Student: What surface of the target does this binder cover?

Tutor: The target is an RNA 2',3'-cyclic phosphodiesterase from Roseobacteraceae. The 67-residue minibinder covers a helix bearing nonpolar and acidic side chains, neighboring strands, and an arginine-rich loop. All structures and outcomes here are predictions, with no binding measurements behind them.

Student: The target sequence is: MRCFLAISLPDPVLDRLEMLAARLPVGRVPPRENLHLTLVFLGDVAEMQARDLHLALSEITHPAVEISFAGLDLFGGAKPEILHAAVRPEPGIVHLHDKVQQAARRSGLELKRTRFRPHVTLARFNRAPSGEAADRLADFLQANALADIPGFLAESFSLYRSELGHGPARHSELACYELGIA

The starting binder is: NLEVLFNKVINVAKKLGDKEFVEKLQEEKRKSLKMAKMPEYSRKKFWVLQEVRAKYDKKGGYGGWYQ

This is the structural model for those sequences.
């Protein structure tokens, strides 16, 4: 089963992100229930591995994490693949990411070594926009790059299953792990 | 805002210690912001800066951060 570890977003954040996404001229916008802040992508996880993963994640002790946003941005450079809300990579979220990734590796998962760039995906592009679509995307980002998105205190993270099918992916929460008071 | 994107690229160049490129970017920023009210110019500069930024991303680390 495809799995990932993520922090869920409170309603004030979701409301603001939906307002911003409604103005997007291009791209595929995920539904509100699919908006999340990914900590670790796990890929395909066997049921036995998921049990060992759950036990390892349950042992994590970590303070609650302050989440702050840094406006809107692109991944993919001049051939953009994702438009996102950037999350400031402050020590709290970076340490939580590192702890969660270590726990996943200790449970036997093979994870690629990648630079952690915390974000919330607002749109995906099947093809990089060109011509008028690229103009409209550039205009949108220049107008909204400093969008004010409310921060929040993350008091848990969850293990999700992602199921692909017709339409948007279906995400199911498999477990929730509490974070302490900072 | 084109200034925000310039600042992001300048900050990466500063962290990498490329002093000559920082000065070049700062001068280009000043020139470009005087022209920023022209939409065609601003759109072209936006995508040029995204290409420059992609080059520094390759120098600065791993890929695969958006899944």
């Amino acid at each position: 089963m495809r799995c990932f570890l993520a922090i869920s977003l409170p309603d004030p954040v979701l409301d603001r992100l939906e307002m911003l996404a409604a103005r997007l001229p291009v791209g595929r916008v995920p539904p509100r229930e699919n908006l999340h802040l990914t900590l670790v992508f796990l890929g395909d996880v066997a049921e036995m591995q998921a049990r060992d993963l759950h036990l390892a994640l349950s042992e994590i002790t970590h303070p609650a994490v302050e989440i702050s946003f840094a406006g809107l941005d692109l991944f993919g450079g001049a051939k953009p693949e994702i438009l996102h809300a950037a999350v400031r990579p402050e020590p709290g979220i970076v340490h939580l990411h590192d702890k969660v990734q270590q726990a996943a590796r200790r449970s036997g998962l093979e994870l690629k070594r990648t630079r952690f760039r915390p974000h919330v995906t607002l749109a995906r592009f099947n093809r990089a926009p060109s011509g008028e679509a690229a103009d409209r995307l550039a205009d949108f980002l220049q107008a909204n790059a400093l969008a004010d998105i409310p921060g929040f205190l993350a008091e848990s993270f969850s293990l999700y299953r992602s199921e692909l099918g017709h339409g948007p992916a279906r995400h199911s929460e498999l477990a929730c792990y509490e974070l302490g008071i900072a | 805002n084109l200034e925000v994107l310039f600042n992001k690229v300048i900050n990466v160049a500063k962290k990498l210690g490329d002093k000559e490129f920082v000065e070049k970017l700062q001068e280009e920023k000043r020139k470009s912001l005087k022209m920023a009210k022209m939409p065609e110019y601003s759109r072209k500069k936006f995508w040029v800066l995204q290409e420059v930024r992609a080059k520094y991303d390759k120098k600065g680390g791993y890929g695969g951060w958006y899944q």

What does the binder substitution Y66H do?

Tutor: It is predicted to be very damaging. In the binder's tail, Y66 rests against target F75, E81 and I82 and hydrogen-bonds to E81. The variant has no reliable placement; histidine may be too small and polar for this patch.

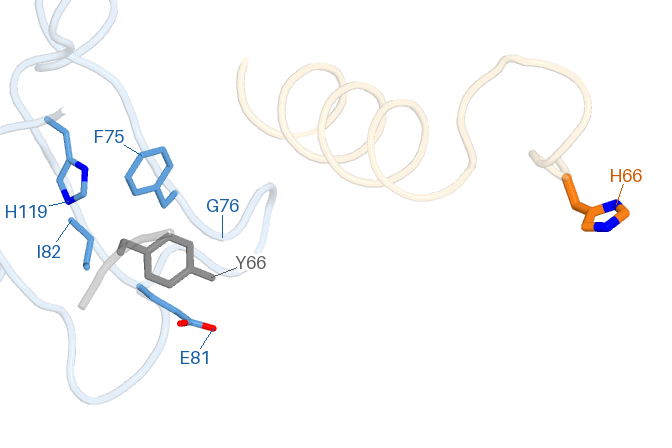
Y66H near target F75, E81 and I82, with the old side chain gray, the new one orange and target residues blue. In every panel, a dashed line is a polar contact in that particular model; the discussion ignores those that don't recur across predictions.

Student: And Y66F?

Tutor: That is predicted to be tolerated, about level with the start, which remains the running best. Phenylalanine keeps the same packing without the hydrogen bond to target E81, so the hydroxyl seems dispensable.

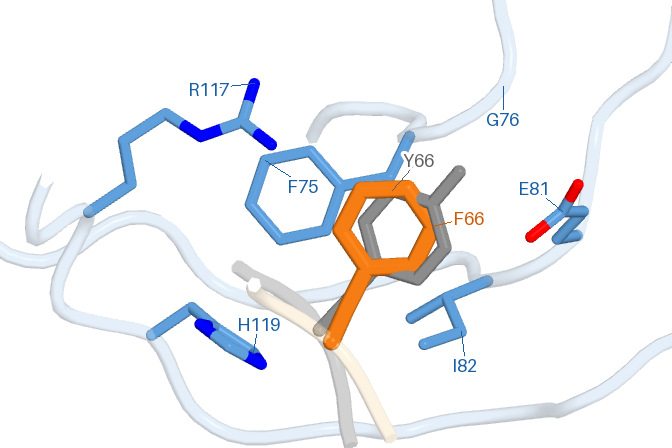
Y66F beside target F75, E81 and I82.

Student: What about N1S, F46S and G64Y together?

Tutor: They are expected to hurt badly, and the binding pose becomes uncertain. In the start, binder N1 makes a backbone hydrogen bond with target Q142, G64 has no steady contact, and F46, on helix 3, lies against target L74, A138, L141 and Q142. Losing that ring is a plausible cause, though no substitution is isolated.

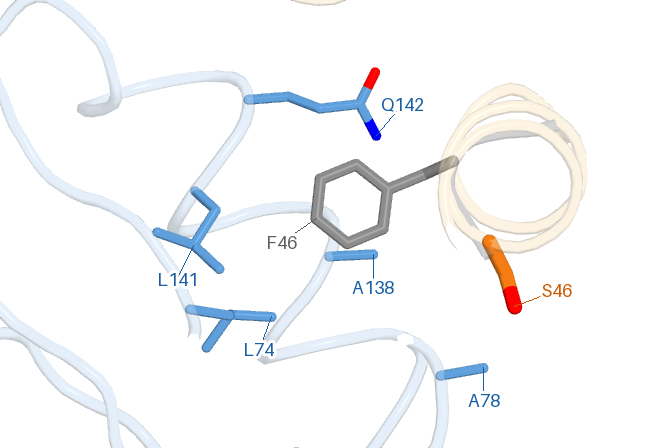
F46S among target L74, A138, L141 and Q142.

Student: How does Q67F fare?

Tutor: It is computed to be favorable and becomes the running best. Glutamine touches only target F41, whereas phenylalanine also reaches R2 and F4, with a backbone hydrogen bond to T38. A ring probably suits those aromatic neighbors.

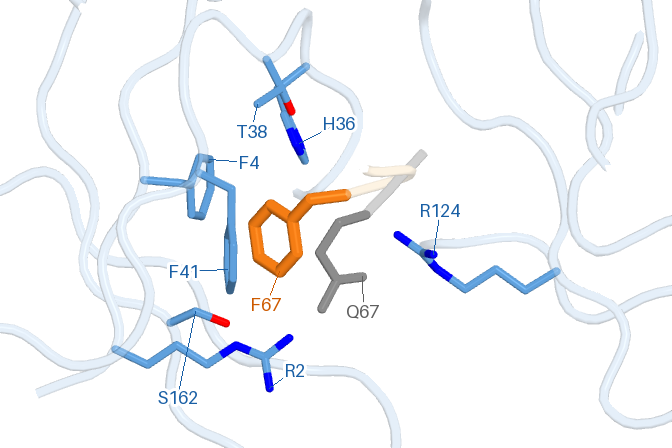
Q67F with target R2, F4, T38 and F41.

Student: With F67 in place, what does R43E do?

Tutor: The variant is expected to be a far weaker binder. R43, on binder helix 3, leans on target D135 and forms a salt bridge with D139. No dependable pose emerges with glutamate, which those acids would presumably repel.

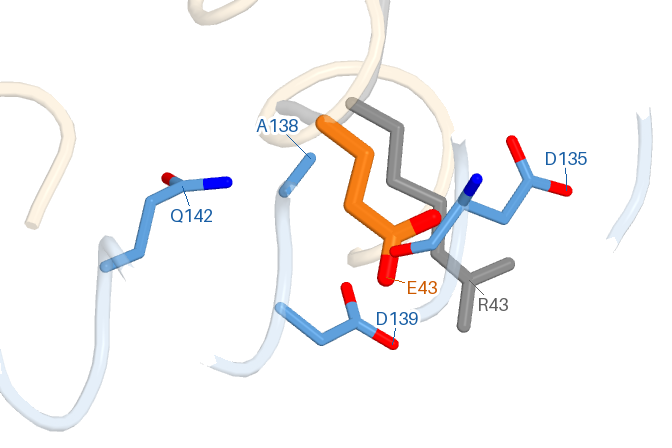
R43E near target D135 and D139.

Student: And R43M, E51M and F67M combined?

Tutor: That set is far inferior by the score, with no trustworthy placement. It removes the binder's R43 charge and F67 ring, as well as E51, which only grazes target A78. The blame cannot be divided among them.

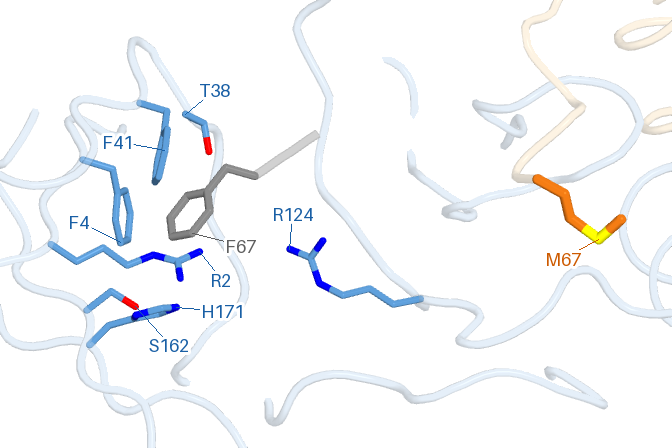
F67M near target R2, F4 and F41.

Student: What happens with W47K?

Tutor: It is computed to be highly unfavorable. Binder W47 nestles among target L74, A78, P80, A134, L137 and A138, hydrogen-bonding to the A134 backbone. The variant's pose is unresolved; a slender, charged lysine is probably a poor filling for this nonpolar site.

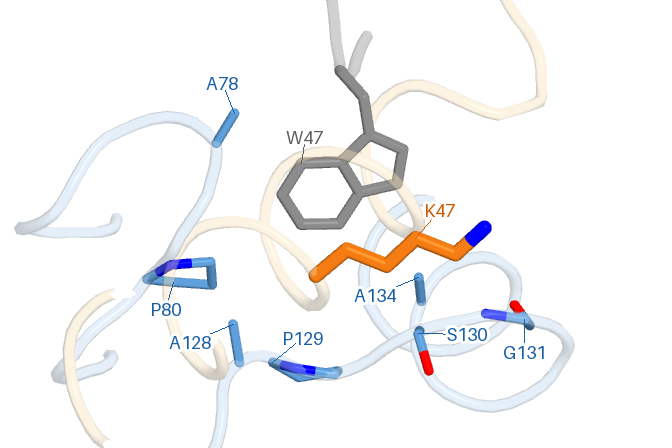
W47K beside target A78, P80 and A134.

Student: What about D57E?

Tutor: It is predicted to be advantageous and joins F67 in the running best. On helix 3, aspartate pairs with target R115 and R117, while glutamate pairs only with R117. Binder Q50 also loses touch with target A78, so the contacts do not explain the gain.

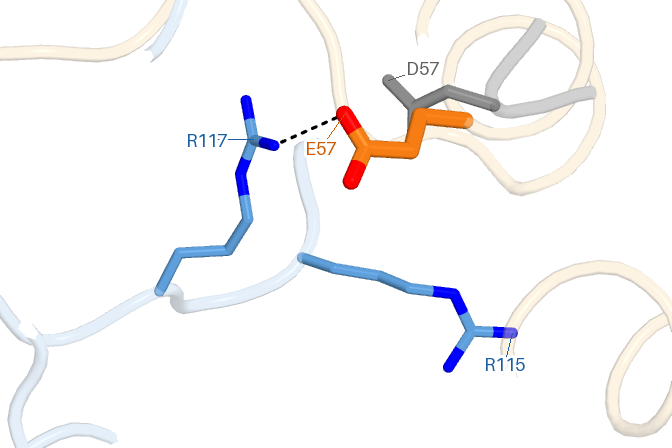
D57E with target R115 and R117.

Student: How about Y66N?

Tutor: This is expected to hurt greatly. Tyrosine covers target F75, E81 and I82, and the variant cannot be placed with confidence. As with histidine, a smaller polar group probably cannot replace that packing.

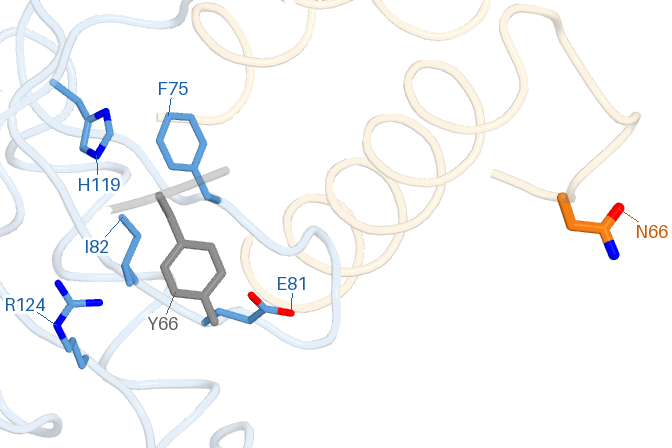
Y66N near target F75, E81 and I82.

Student: What do N1S, K15E and G64Y do together?

Tutor: The combination is superior by the score, and all three carry forward. S1 keeps the backbone bond to target Q142. The other positions previously lack steady contacts; now E15, on helix 1, forms a salt bridge with target R115, while Y64 meets F75 and I82 and hydrogen-bonds to E81. Binder Y66 gives up target F75. No single substitution earns the credit, but seeing N1S and G64Y accommodated here strengthens the suspicion against F46S.

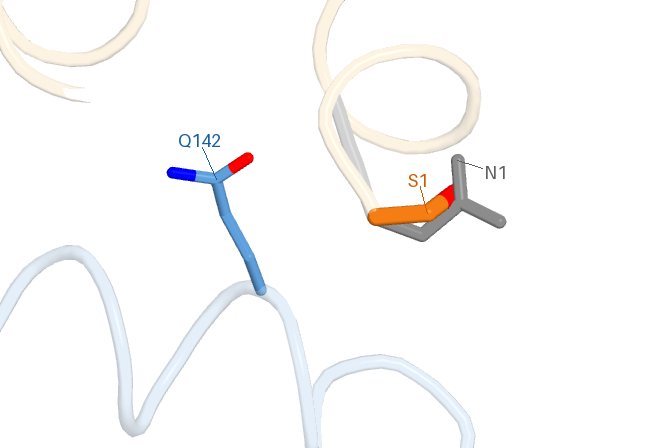
N1S beside target Q142.

Student: And W65Y?

Tutor: It is computed to be about neutral, so the running best keeps W65. In the tail, tryptophan contacts target T38, F41, H97 and F116; tyrosine retains F41 and adds a backbone hydrogen bond to H119. The bonds from binder G61 to target R115 and binder Y64 to target E81 also disappear, at no evident net cost.

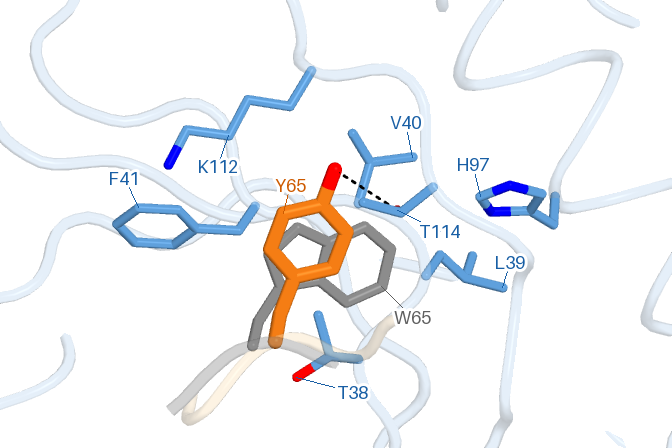
W65Y among target T38, F41 and H97.

Student: What does G60A do?

Tutor: It is expected to help, and enters the running best. Either residue bonds through its backbone to target R115. Elsewhere, binder F67 gains packing against target T38 and takes over from Y66 in making a backbone bond to target R124. Alanine may steady the end of helix 3, since it favors helices more than glycine does.

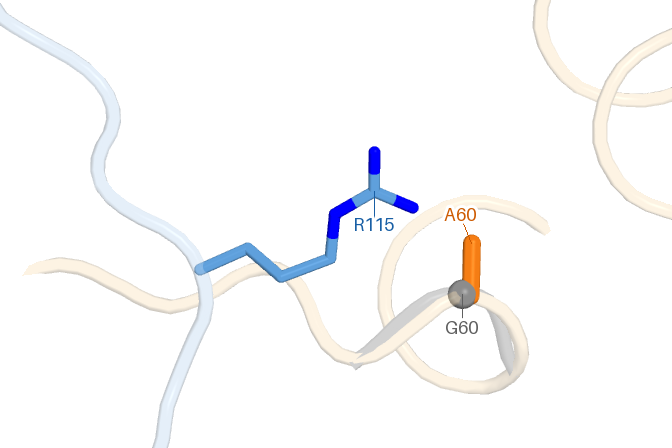
G60A next to target R115.

Student: How does R43Y compare?

Tutor: It is predicted to be severely damaging. Tyrosine touches target D135 and D139 and hydrogen-bonds to R136 and D139, but arginine's salt bridge is gone. So are the hydrogen bonds from binder S42 to target Q142 and binder W47 to target A134. Together with the other substitutions here, this suggests that positive charge matters.

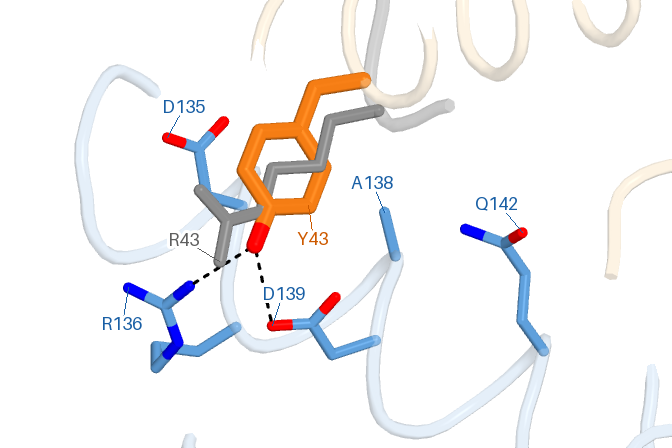
R43Y with target D135, R136 and D139.

Student: What about Y66L?

Tutor: Leucine is predicted to be tolerated, with no real change, and Y66 stays. It keeps the packing against target E81 and I82 but loses R124 and the hydrogen bonds to R28 and the F125 backbone. Binder E51 gains a bond to the target A78 backbone. Hydrophobic bulk seems sufficient here, at least with Y64 present.

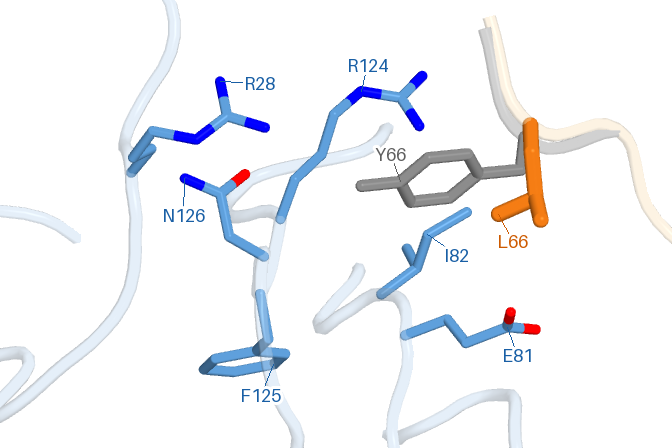
Y66L near target R28, E81, I82 and R124.

Student: And W65Y, now that A60 is present?

Tutor: Again it is about level by the score and is not adopted. Tryptophan here spans target T38, L39, V40, F41 and F116, whereas tyrosine lies against F41 and K112 and bonds to the K112 backbone. Their shared contact with F41 may be what counts.

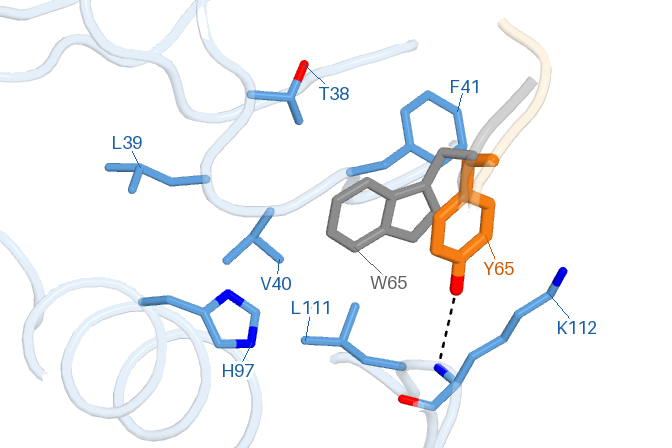
W65Y among target T38, V40, F41 and K112.

Student: What do K8R, A60G and F67I give?

Tutor: That variant is expected to be a weaker binder, so the running best stands. On helix 1, R8 keeps the salt bridge to target D73 and adds bonds to the backbones of A70, L72 and A145. G60 still bonds to target R115, and I67 retains F4, T38 and F41 but loses H36 and R124. Binder E15 loses its salt bridge, although E51 gains a bond to target A78 and R53 no longer sits close to the like-charged target R117. Giving up the alanine and the ring may outweigh the additions, but the effects cannot be separated.

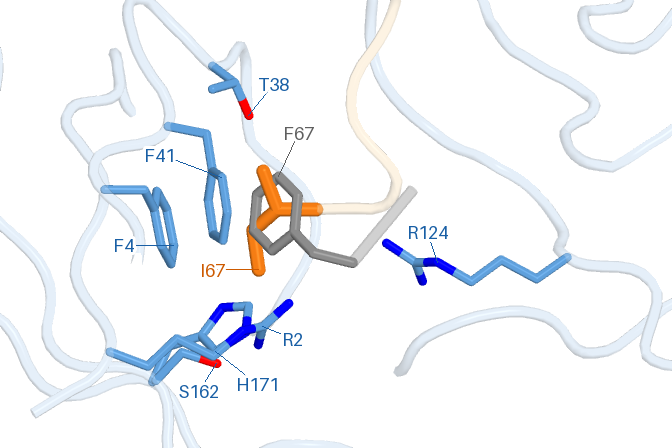
F67I with target F4, T38, F41 and R124.

Student: Which design is best overall?

Tutor: The one carrying N1S, K15E, D57E, G60A, G64Y and Q67F. It is far superior to the start by the score, and its interface is confidently predicted.

Its sequence is: SLEVLFNKVINVAKELGDKEFVEKLQEEKRKSLKMAKMPEYSRKKFWVLQEVRAKYEKKAGYGYWYF

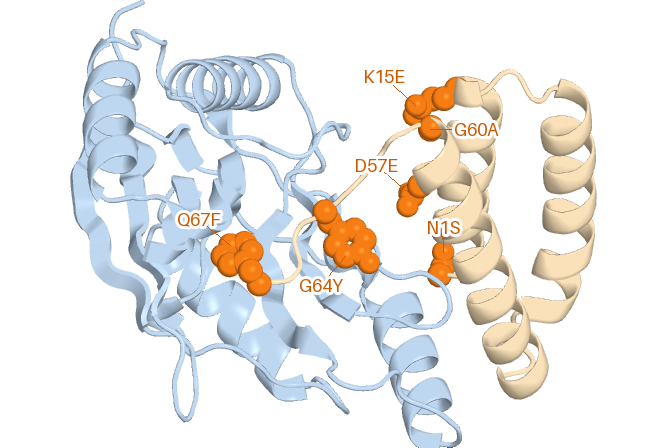
The whole final complex, with the target pale blue, the binder pale orange and side chains that differ from the start as orange spheres.

Student: So what does this target want from a binder?

Tutor: On helix 3, the predictions favor large hydrophobic side chains, W47 and probably F46, against the nonpolar surface around target L74 and A138. They also favor arginine at binder position 43, facing target D135 and D139, glutamate at 57 and alanine at 60. In the tail they prefer phenylalanine at 67, near target F4 and F41, and accept tryptophan or tyrosine at 65 and tyrosine, phenylalanine or leucine at 66. Binder S1, E15 and Y64 are supported only as a group. The predictions argue against removing the positive charge at 43, putting lysine at 47, or placing small polar residues at 66 and probably 46.